A minibinder for a response regulator receiver domain

A lone tyrosine, carried on a loop, is the only aromatic residue at the binding site of this response regulator receiver domain from Acidobacteriaceae. The rest of the site combines a helical face, rich in leucine and valine, with prolines and a few polar and charged residues.

Target sequence: MKQRVLIVDDDRLVADTLSLVFRLNGFDSEARYSAADGLNLARSFAPTLLLTDVTMPGESGLDLADAVAREMPDCKLMMLTAYESNTPHVEKHTARTRRPIRMLYKPVRPEELIREVHELLLA

Starting binder sequence: SLEEIIEALEKLRKELEKEYKKGKNTEEFKKLYFASALLAYALRILIEEGDLSELKENFDRLKEKINKVKKSSPLKKYWERLEKIFEKEYKKSQ

A model of the two together, with the target as the first chain:
């Protein structure tokens, strides 16, 4: 069964191109552009990995991760952000919720991103 | 050729990297650099398959984003070269 990767990023170019990269690497992948739309899709797509931006208009990637973790507890969580200032926010969230979230930073090399995803899903 | 597209995209990416390291509009240029790296990665795979259809929509989005940022002379030059080559190769694939 293919792993299912849900991409959520309000930057449509990044989201759609990430989804393409994952599909070319043998994943089933879908992209959405808001936390609300991402959660909506997650309920039918049943992702094995959520890869989300942290800072988005409306609800944040942390809000989305909380909802996904609650509804789909086996789904792995990863965040991808261009903002190093998000690191303390995610760390504070992790300490409070005791839910680990893997963080990567744009512009991570695509090869490194794919390797990190494989490692997370195999764990 | 698809190799020409890759070379043009790599020159654009190098120029985008210079822009985000300047410290102004860094986040937007980081996102463009990242997106272009993803496109280059996808293109290297798709060359072997010979199908540019999946790249067309992503290329058009890159075009929209690039047109919105203030472009330096080298960035404008490399973008115009990439666009010309991609459109030529895409038309051939139709």
């Amino acid at each position: 069964m293919k792993q299912r990767v849900l991409i959520v990023d309000d930057d449509r170019l990044v989201a759609d191109t990430l989804s393409l990269v994952f599909r070319l690497n043998g994943f089933d992948s879908e992209a959405r552009y808001s936390a609300a739309d991402g959660l909506n899709l997650a309920r039918s797509f049943a992702p094995t990995l959520l890869l989300t931006d942290v800072t988005m208009p409306g609800e944040s990637g942390l809000d989305l991760a909380d909802a996904v973790a609650r509804e789909m507890p086996d789904c792995k969580l990863m965040m991808l952000t261009a903002y190093e200032s998000n690191t303390p926010h995610v760390e504070k969230h992790t300490a409070r919720t005791r839910r680990p979230i893997r963080m990567l930073y744009k512009p991570v090399r695509p090869e490194e991103l794919i390797r990190e995803v494989h490692e997370l899903l195999l764990a | 050729s698809l190799e020409e597209i890759i070379e043009a995209l790599e020159k654009l990416r190098k120029e985008l990297e210079k822009e985000y390291k300047k410290g102004k509009n860094t986040e937007e240029f980081k996102k463009l650099y990242f997106a272009s790296a993803l496109l280059a990665y996808a293109l290297r795979i798709l060359i072997e398959e010979g199908d540019l259809s999946e790249l067309k929509e992503n290329f058009d989005r890159l075009k929209e984003k690039i047109n919105k940022v203030k472009k330096s002379s080298p960035l404008k030059k490399y973008w115009e070269r990439l666009e010309k080559i991609f459109e030529k190769e895409y038309k051939k694939s139709q």

The helical, 94-residue binder meets the target mainly through its second and third helices. All structures and binding outcomes described here come from computation, not measurement. Each variant is compared with the reference, the best design up to that point.

1. A37S/R61Q is predicted to strengthen binding. Binder Arg61 formed a salt bridge with target Asp16 but lay close to the like-charged target Arg12. Glutamine plausibly relieves that repulsion while hydrogen bonding to Asp16 and the backbone of target Leu13. Binder Ser37 rests on target Pro110, as alanine did. Neither substitution is tested alone, and both pass into the new reference.

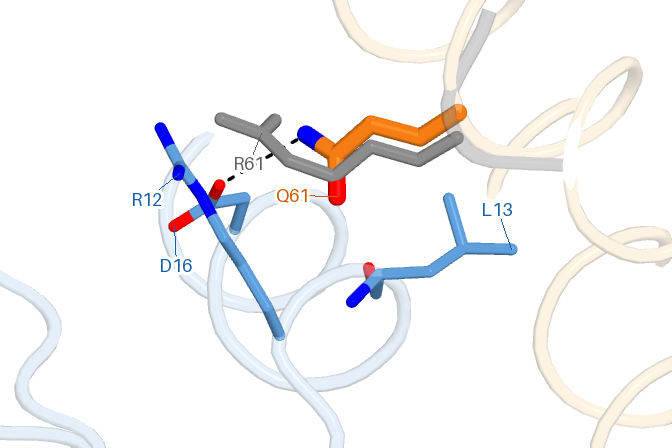
R61Q beside target Arg12, Leu13 and Asp16, with the old side chain gray, the new one orange and target residues blue. In every panel, a dashed line is a polar contact in that particular model; some don't hold up in repeat predictions, and the text doesn't count them.

2. L55H/L62R is strongly disfavored by the calculation. Binder Arg62 keeps the leucine's contact with target Leu13 and adds hydrogen bonds to target Thr17 and the Asp16 backbone, while binder His55 presses closer to target Leu20. The cost of placing polar groups against these leucines may outweigh the new bonds.

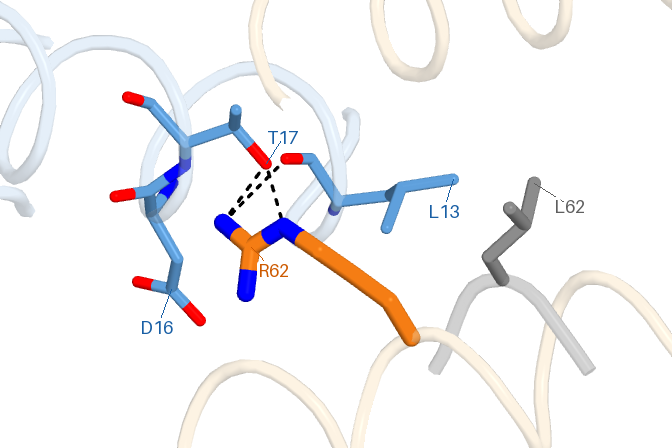
L62R with target Leu13, Asp16 and Thr17.

3. E27R/S37K is expected to leave affinity about the same. Binder residue 27 gives up its contact and hydrogen bond with target Tyr83 for salt bridges to target Asp10 and Asp53. Binder Lys37 leaves target Pro110 and bonds to the backbone of target Pro107. One set of interactions apparently offsets the other, and the reference stands.

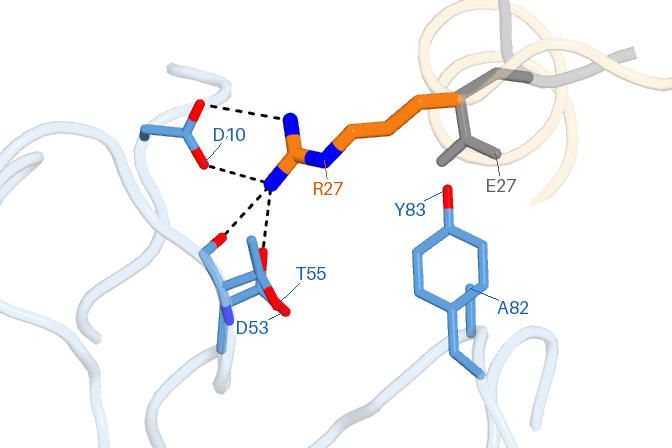
E27R with target Asp10, Asp53, Thr55, Ala82 and Tyr83.

4. L38D/Q61V is predicted to weaken binding severely. In the reference, binder Leu38 nestles among target Thr17, Leu18, Val21 and Pro110, a largely nonpolar setting ill suited to a carboxylate. Valine at binder position 61 also lacks glutamine's hydrogen-bonding amide. The variant cannot be placed reliably on the target, so these explanations rest on the old contacts alone.

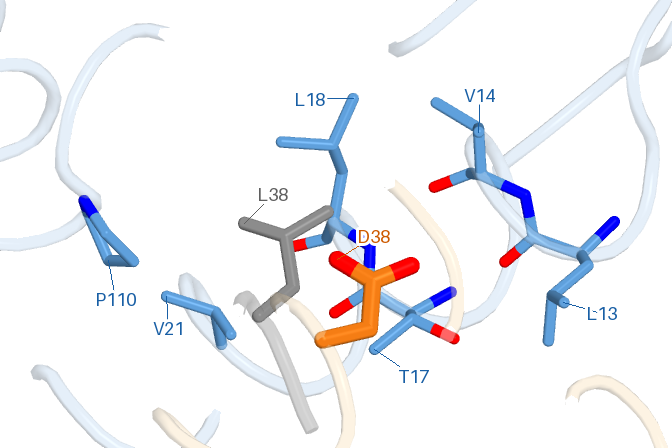
L38D, with the variant laid onto the earlier pose, among target Leu13, Val14, Thr17, Leu18, Val21 and Pro110.

5. Y20I/L38V is expected to reduce affinity sharply. Binder Val38 still meets target Thr17, Leu18 and Val21 but no longer reaches Pro110, and binder Ile20 loses the tyrosine's faint contact with target Pro107. Valine is shorter than leucine and less suited to a helix, so hydrophobicity alone may not suffice at position 38.

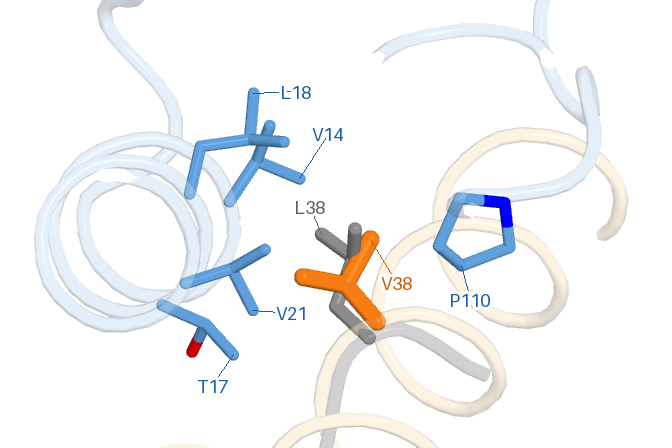
L38V among target Val14, Thr17, Leu18, Val21 and Pro110.

6. The calculation disfavors L12I/L43F. Neither binder position touches the target consistently, before or after. A salt bridge between binder Glu57 and target Arg12 disappears, but the contacts offer no clear explanation. Altered packing within the binder is one possibility.

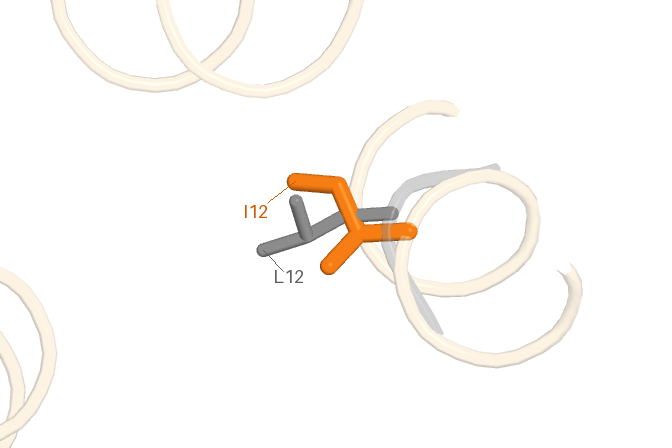
L12I, with no target residue close enough to be drawn.

7. A42E/Q61N is predicted to weaken binding greatly. The binder adopts a different pose, in which its Glu42 only grazes target Arg109 and its Asn61 finds no lasting partner. Ala42 had lain against target Leu20, a poor neighbor for a charge, and asparagine may be too short to reproduce the hydrogen bonds of Gln61.

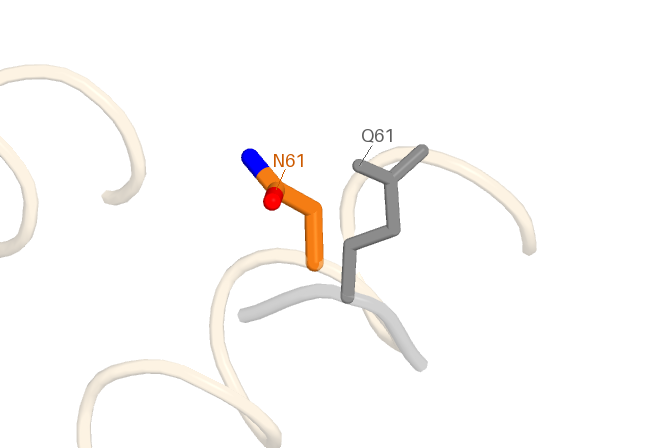
Q61N, with the old binder laid onto the new pose and no target residue close enough to be drawn.

8. L38Y/Y41G is heavily disfavored by the calculation. Binder Tyr38 trades target Val21 and Pro110 for Val14 and Val108, while binder Phe34 loses its hold on target Val14 and Leu80, suggesting that the rings crowd each other. Glycine at binder position 41 sheds the tyrosine's contacts with target Val21, Asn25 and Glu111 and may loosen the helix.

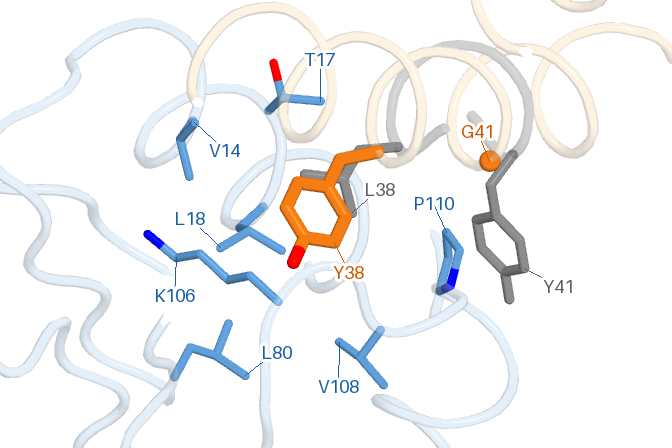
L38Y and Y41G with target Val14, Thr17, Leu18, Leu80, Lys106, Val108 and Pro110.

9. L39I/E54K makes little difference to predicted binding. Binder Ile39 only brushes target Leu13 and Thr17, where leucine sat firmly against Thr17, while binder Lys54 gains contact with target Leu20. These small shifts may cancel, and neither substitution is kept.

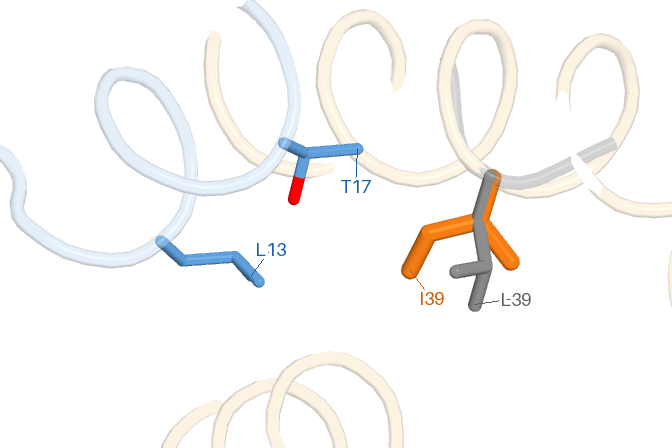
L39I beside target Leu13 and Thr17.

10. A large drop in affinity is expected for Y41I/L46Y. Binder Ile41 retains only target Pro110 among the tyrosine's partners, losing the hydrogen bond to target Asn25. Binder Tyr46 spans target Leu20 and Leu24, where leucine met only Leu24, and binder Ala42 parts from Leu20. The bulky new ring may hold the helices apart, though either substitution could be responsible.

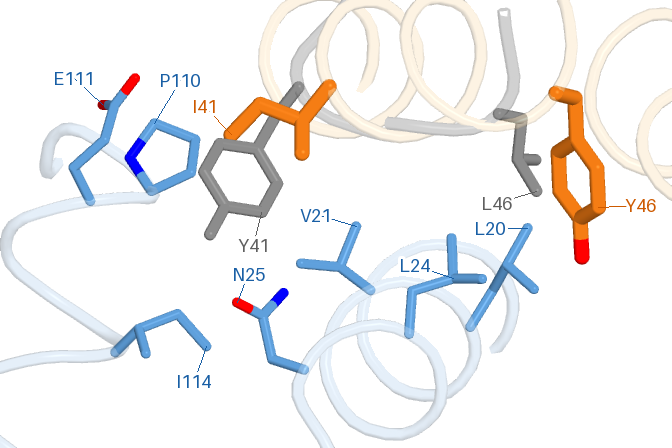
Y41I and L46Y with target Leu20, Val21, Leu24, Asn25, Pro110, Glu111 and Ile114.

11. A42V/N58H is roughly neutral in the calculation. Binder Val42 extends alanine's contact with target Leu20 to Val21 and Leu24. Binder His58 lies against target Leu13, Asp16 and Thr17 but lacks the asparagine's hydrogen bond to Thr17. Extra packing may compensate for the lost bond, and the reference is unchanged.

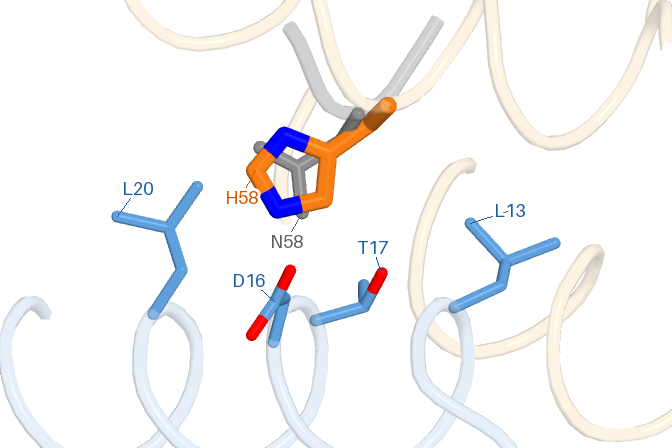
N58H with target Leu13, Asp16, Thr17 and Leu20.

12. E27A/L39H is predicted to weaken binding substantially. Binder Ala27 still touches target Tyr83 but cannot hydrogen bond to it, and binder His39 merely skims target Leu13 and Thr17. Since variant 3 gave up the Tyr83 bond without a net penalty, the polar ring replacing Leu39 is the likelier, though unproven, cause.

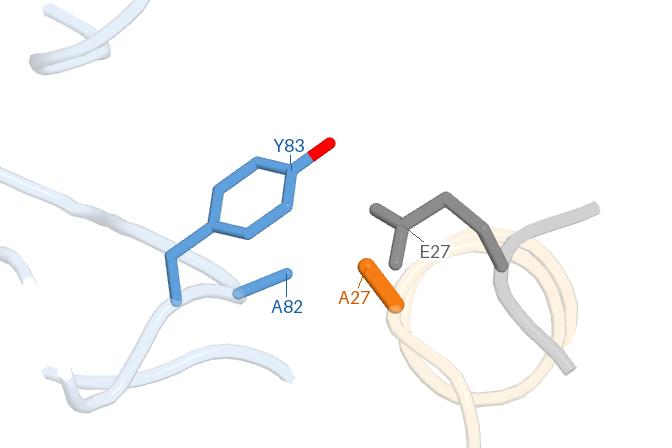
E27A beside target Ala82 and Tyr83.

13. S37G/Y41S is expected to have little effect on affinity. Binder Gly37 almost loses contact with target Pro110. Binder Ser41 stays against that proline but surrenders the tyrosine's contacts with target Val21, Asn25 and Glu111, including its hydrogen bond. The large ring thus seems dispensable, which casts more suspicion on L38Y and L46Y in variants 8 and 10. The reference stays in place.

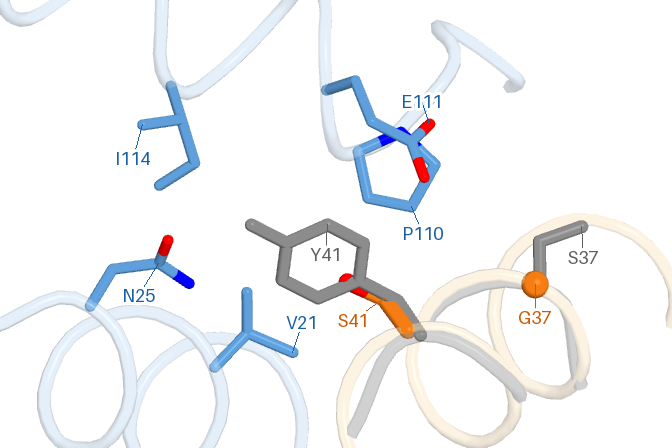
Y41S and S37G with target Val21, Asn25, Pro110, Glu111 and Ile114.

14. Y41S/L62F is favored by the calculation. Binder Ser41 again touches only target Pro110, while binder Phe62 takes over leucine's contact with target Leu13, perhaps covering it more fully. Binder Asn58 gains a hydrogen bond to the backbone of target Asp16. Variant 13 hints that phenylalanine supplies the gain but does not isolate it. Both substitutions enter the new reference.

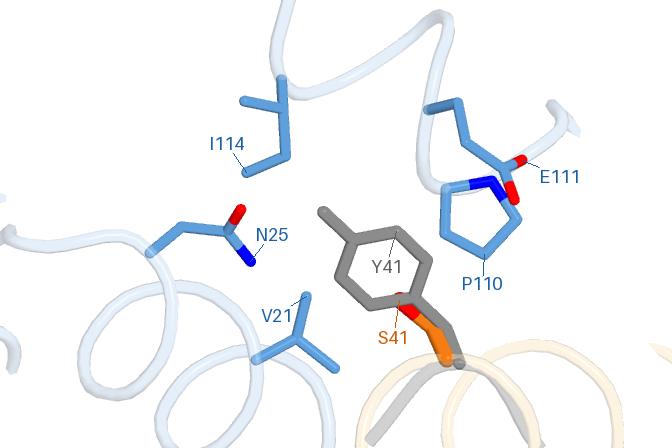
Y41S with target Val21, Asn25, Pro110, Glu111 and Ile114.

15. L38A/E54P is expected to reduce affinity. Binder Ala38 reaches only target Thr17, giving up Leu18, Val21 and Pro110, although binder Phe34 now meets Leu18. Binder Pro54, like the glutamate before it, has only marginal contact with target Leu20. An underfilled hydrophobic patch is a likely cause, and proline may also disturb the third helix.

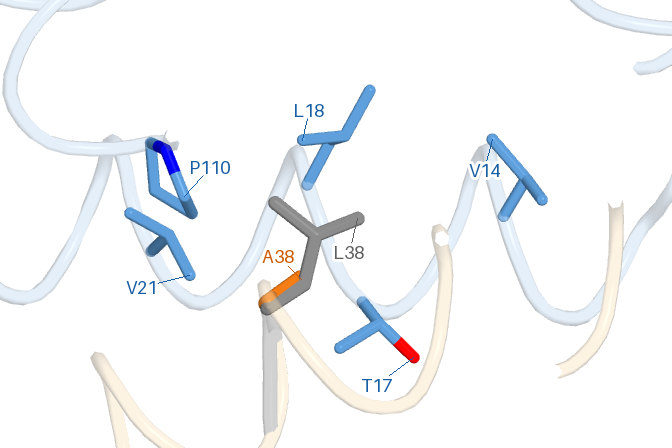
L38A among target Val14, Thr17, Leu18, Val21 and Pro110.

16. Binding is predicted to weaken markedly with K30W/N58F. Binder Phe58 lies against target Asp16, Thr17 and Leu20 but cannot make the asparagine's hydrogen bonds. Binder Trp30 meets target Lys106 instead of Pro107, and binder Phe34 also loses Pro107. Histidine was tolerated at position 58 in variant 11, so the trouble may be a wholly nonpolar ring there, or disruption by the tryptophan.

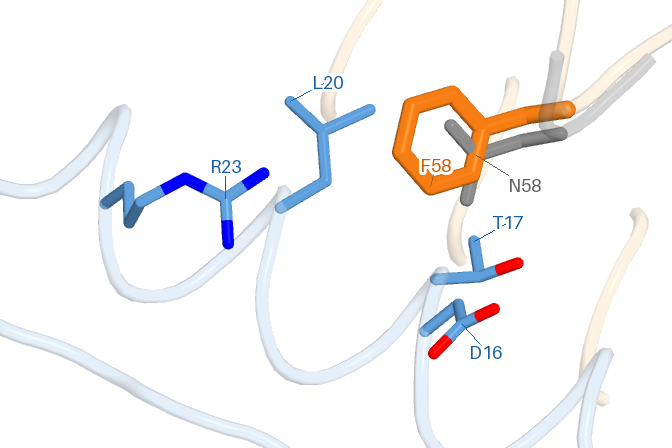
N58F with target Asp16, Thr17, Leu20 and Arg23.

17. E27Q/Q61L is predicted to bind about as well as the reference and is not retained. Binder Gln27 stays against target Tyr83 without the hydrogen bond. Binder Leu61 replaces glutamine's hydrogen bonds with packing against target Arg12, Leu13 and Asp16. An uncharged side chain of sufficient reach appears to serve here, whether polar or not.

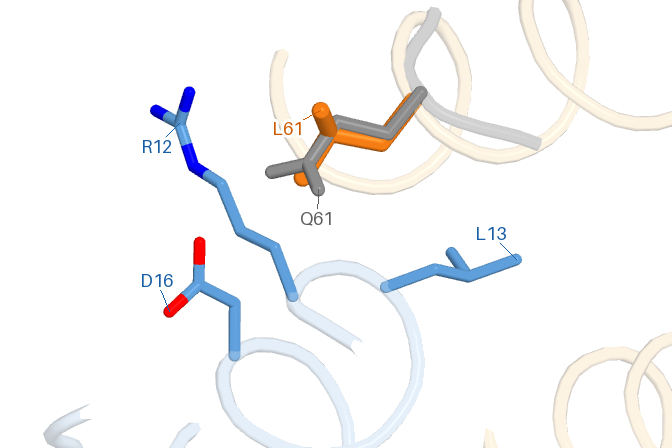
Q61L beside target Arg12, Leu13 and Asp16.

18. The calculation strongly disfavors L38G/F62I. Binder Gly38 is left with only glancing contacts to target Thr17, Val21 and Pro110, and binder Phe34 pulls away from target Val14, Leu80 and Lys106. Binder Ile62 still meets target Leu13. Removing the leucine side chain probably unsettles the neighboring hydrophobic contacts, although losing the Phe62 ring may contribute.

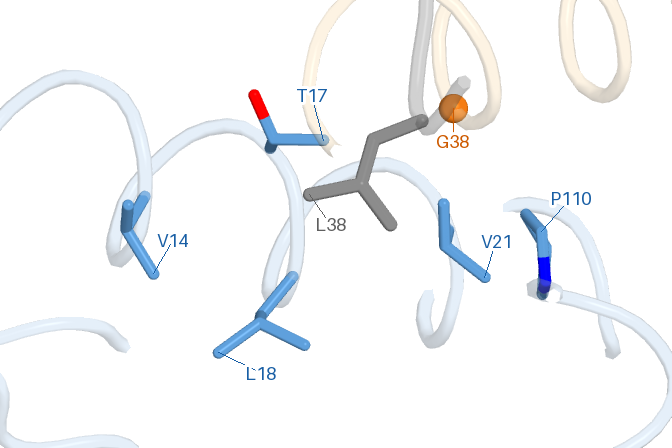
L38G among target Val14, Thr17, Leu18, Val21 and Pro110.

19. E27Q/K31L leaves expected affinity essentially unchanged. Binder Gln27 again touches target Tyr83 without bonding to it, and binder Leu31 leans on target Lys106, where the original lysine lightly brushed target Asp11 and Val14. This edge of the interface seems permissive, and the reference is kept.

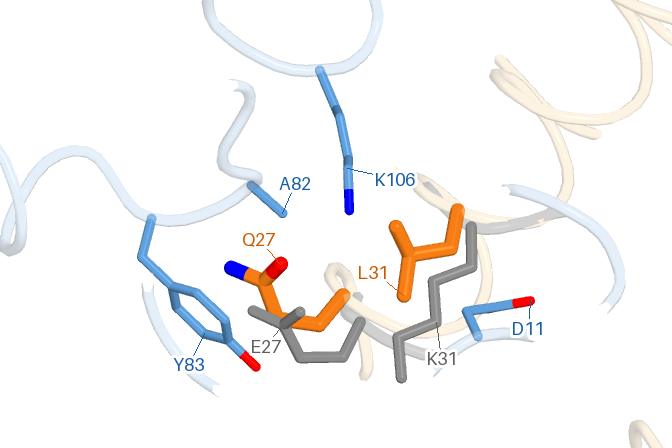
K31L and E27Q with target Asp11, Ala82, Tyr83 and Lys106.

The best design overall is variant 14, which carries A37S/Y41S/R61Q/L62F relative to the start. It is predicted to bind far more strongly than the starting design, and its interface is modelled with confidence.

Final binder sequence: SLEEIIEALEKLRKELEKEYKKGKNTEEFKKLYFASSLLASALRILIEEGDLSELKENFDQFKEKINKVKKSSPLKKYWERLEKIFEKEYKKSQ

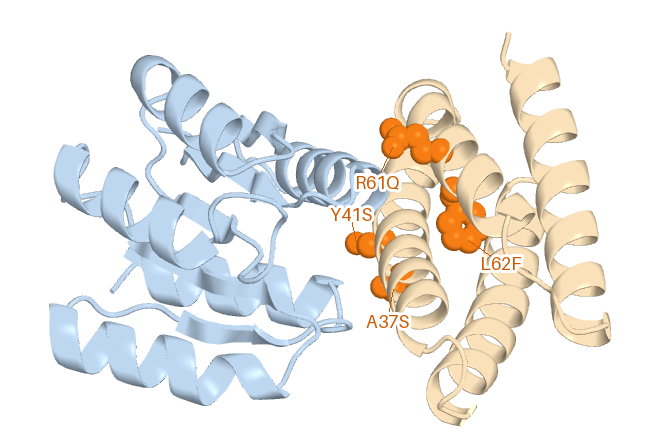
The final complex, with the target pale blue, the binder pale orange and side chains that differ from the start as orange spheres.

The predictions favor a closely fitted hydrophobic center on the binder's second helix. Binder Phe34, never itself replaced, lies among target Val14, Leu80, Lys106, Pro107 and Val108, and binder Leu38 covers target Thr17, Leu18, Val21 and Pro110. Every variant replacing Leu38 is disfavored, although each also carries a second substitution. Aliphatic residues at binder positions 39, 42, 45 and 46 continue this surface along target Thr17, Leu20 and Leu24, while small serines suffice at 37 and 41 beside target Pro110.

On the third helix, the calculation favors a nonpolar residue at binder position 62 against target Leu13, with phenylalanine in the best design. It also favors glutamine or leucine at 61, near target Arg12 and Asp16, and asparagine or histidine at 58, near target Thr17. Binder Lys65 pairs with target Asp11, whereas the hydrogen bond to the conspicuous target Tyr83 appears optional. The predictions argue against charges at binder positions 38, 42 and 62, histidine at 39, any shrinking or enlarging of Leu38, and new aromatic bulk at 30, 46 or phenylalanine at 58, with the caution that all of these were tried only in pairs.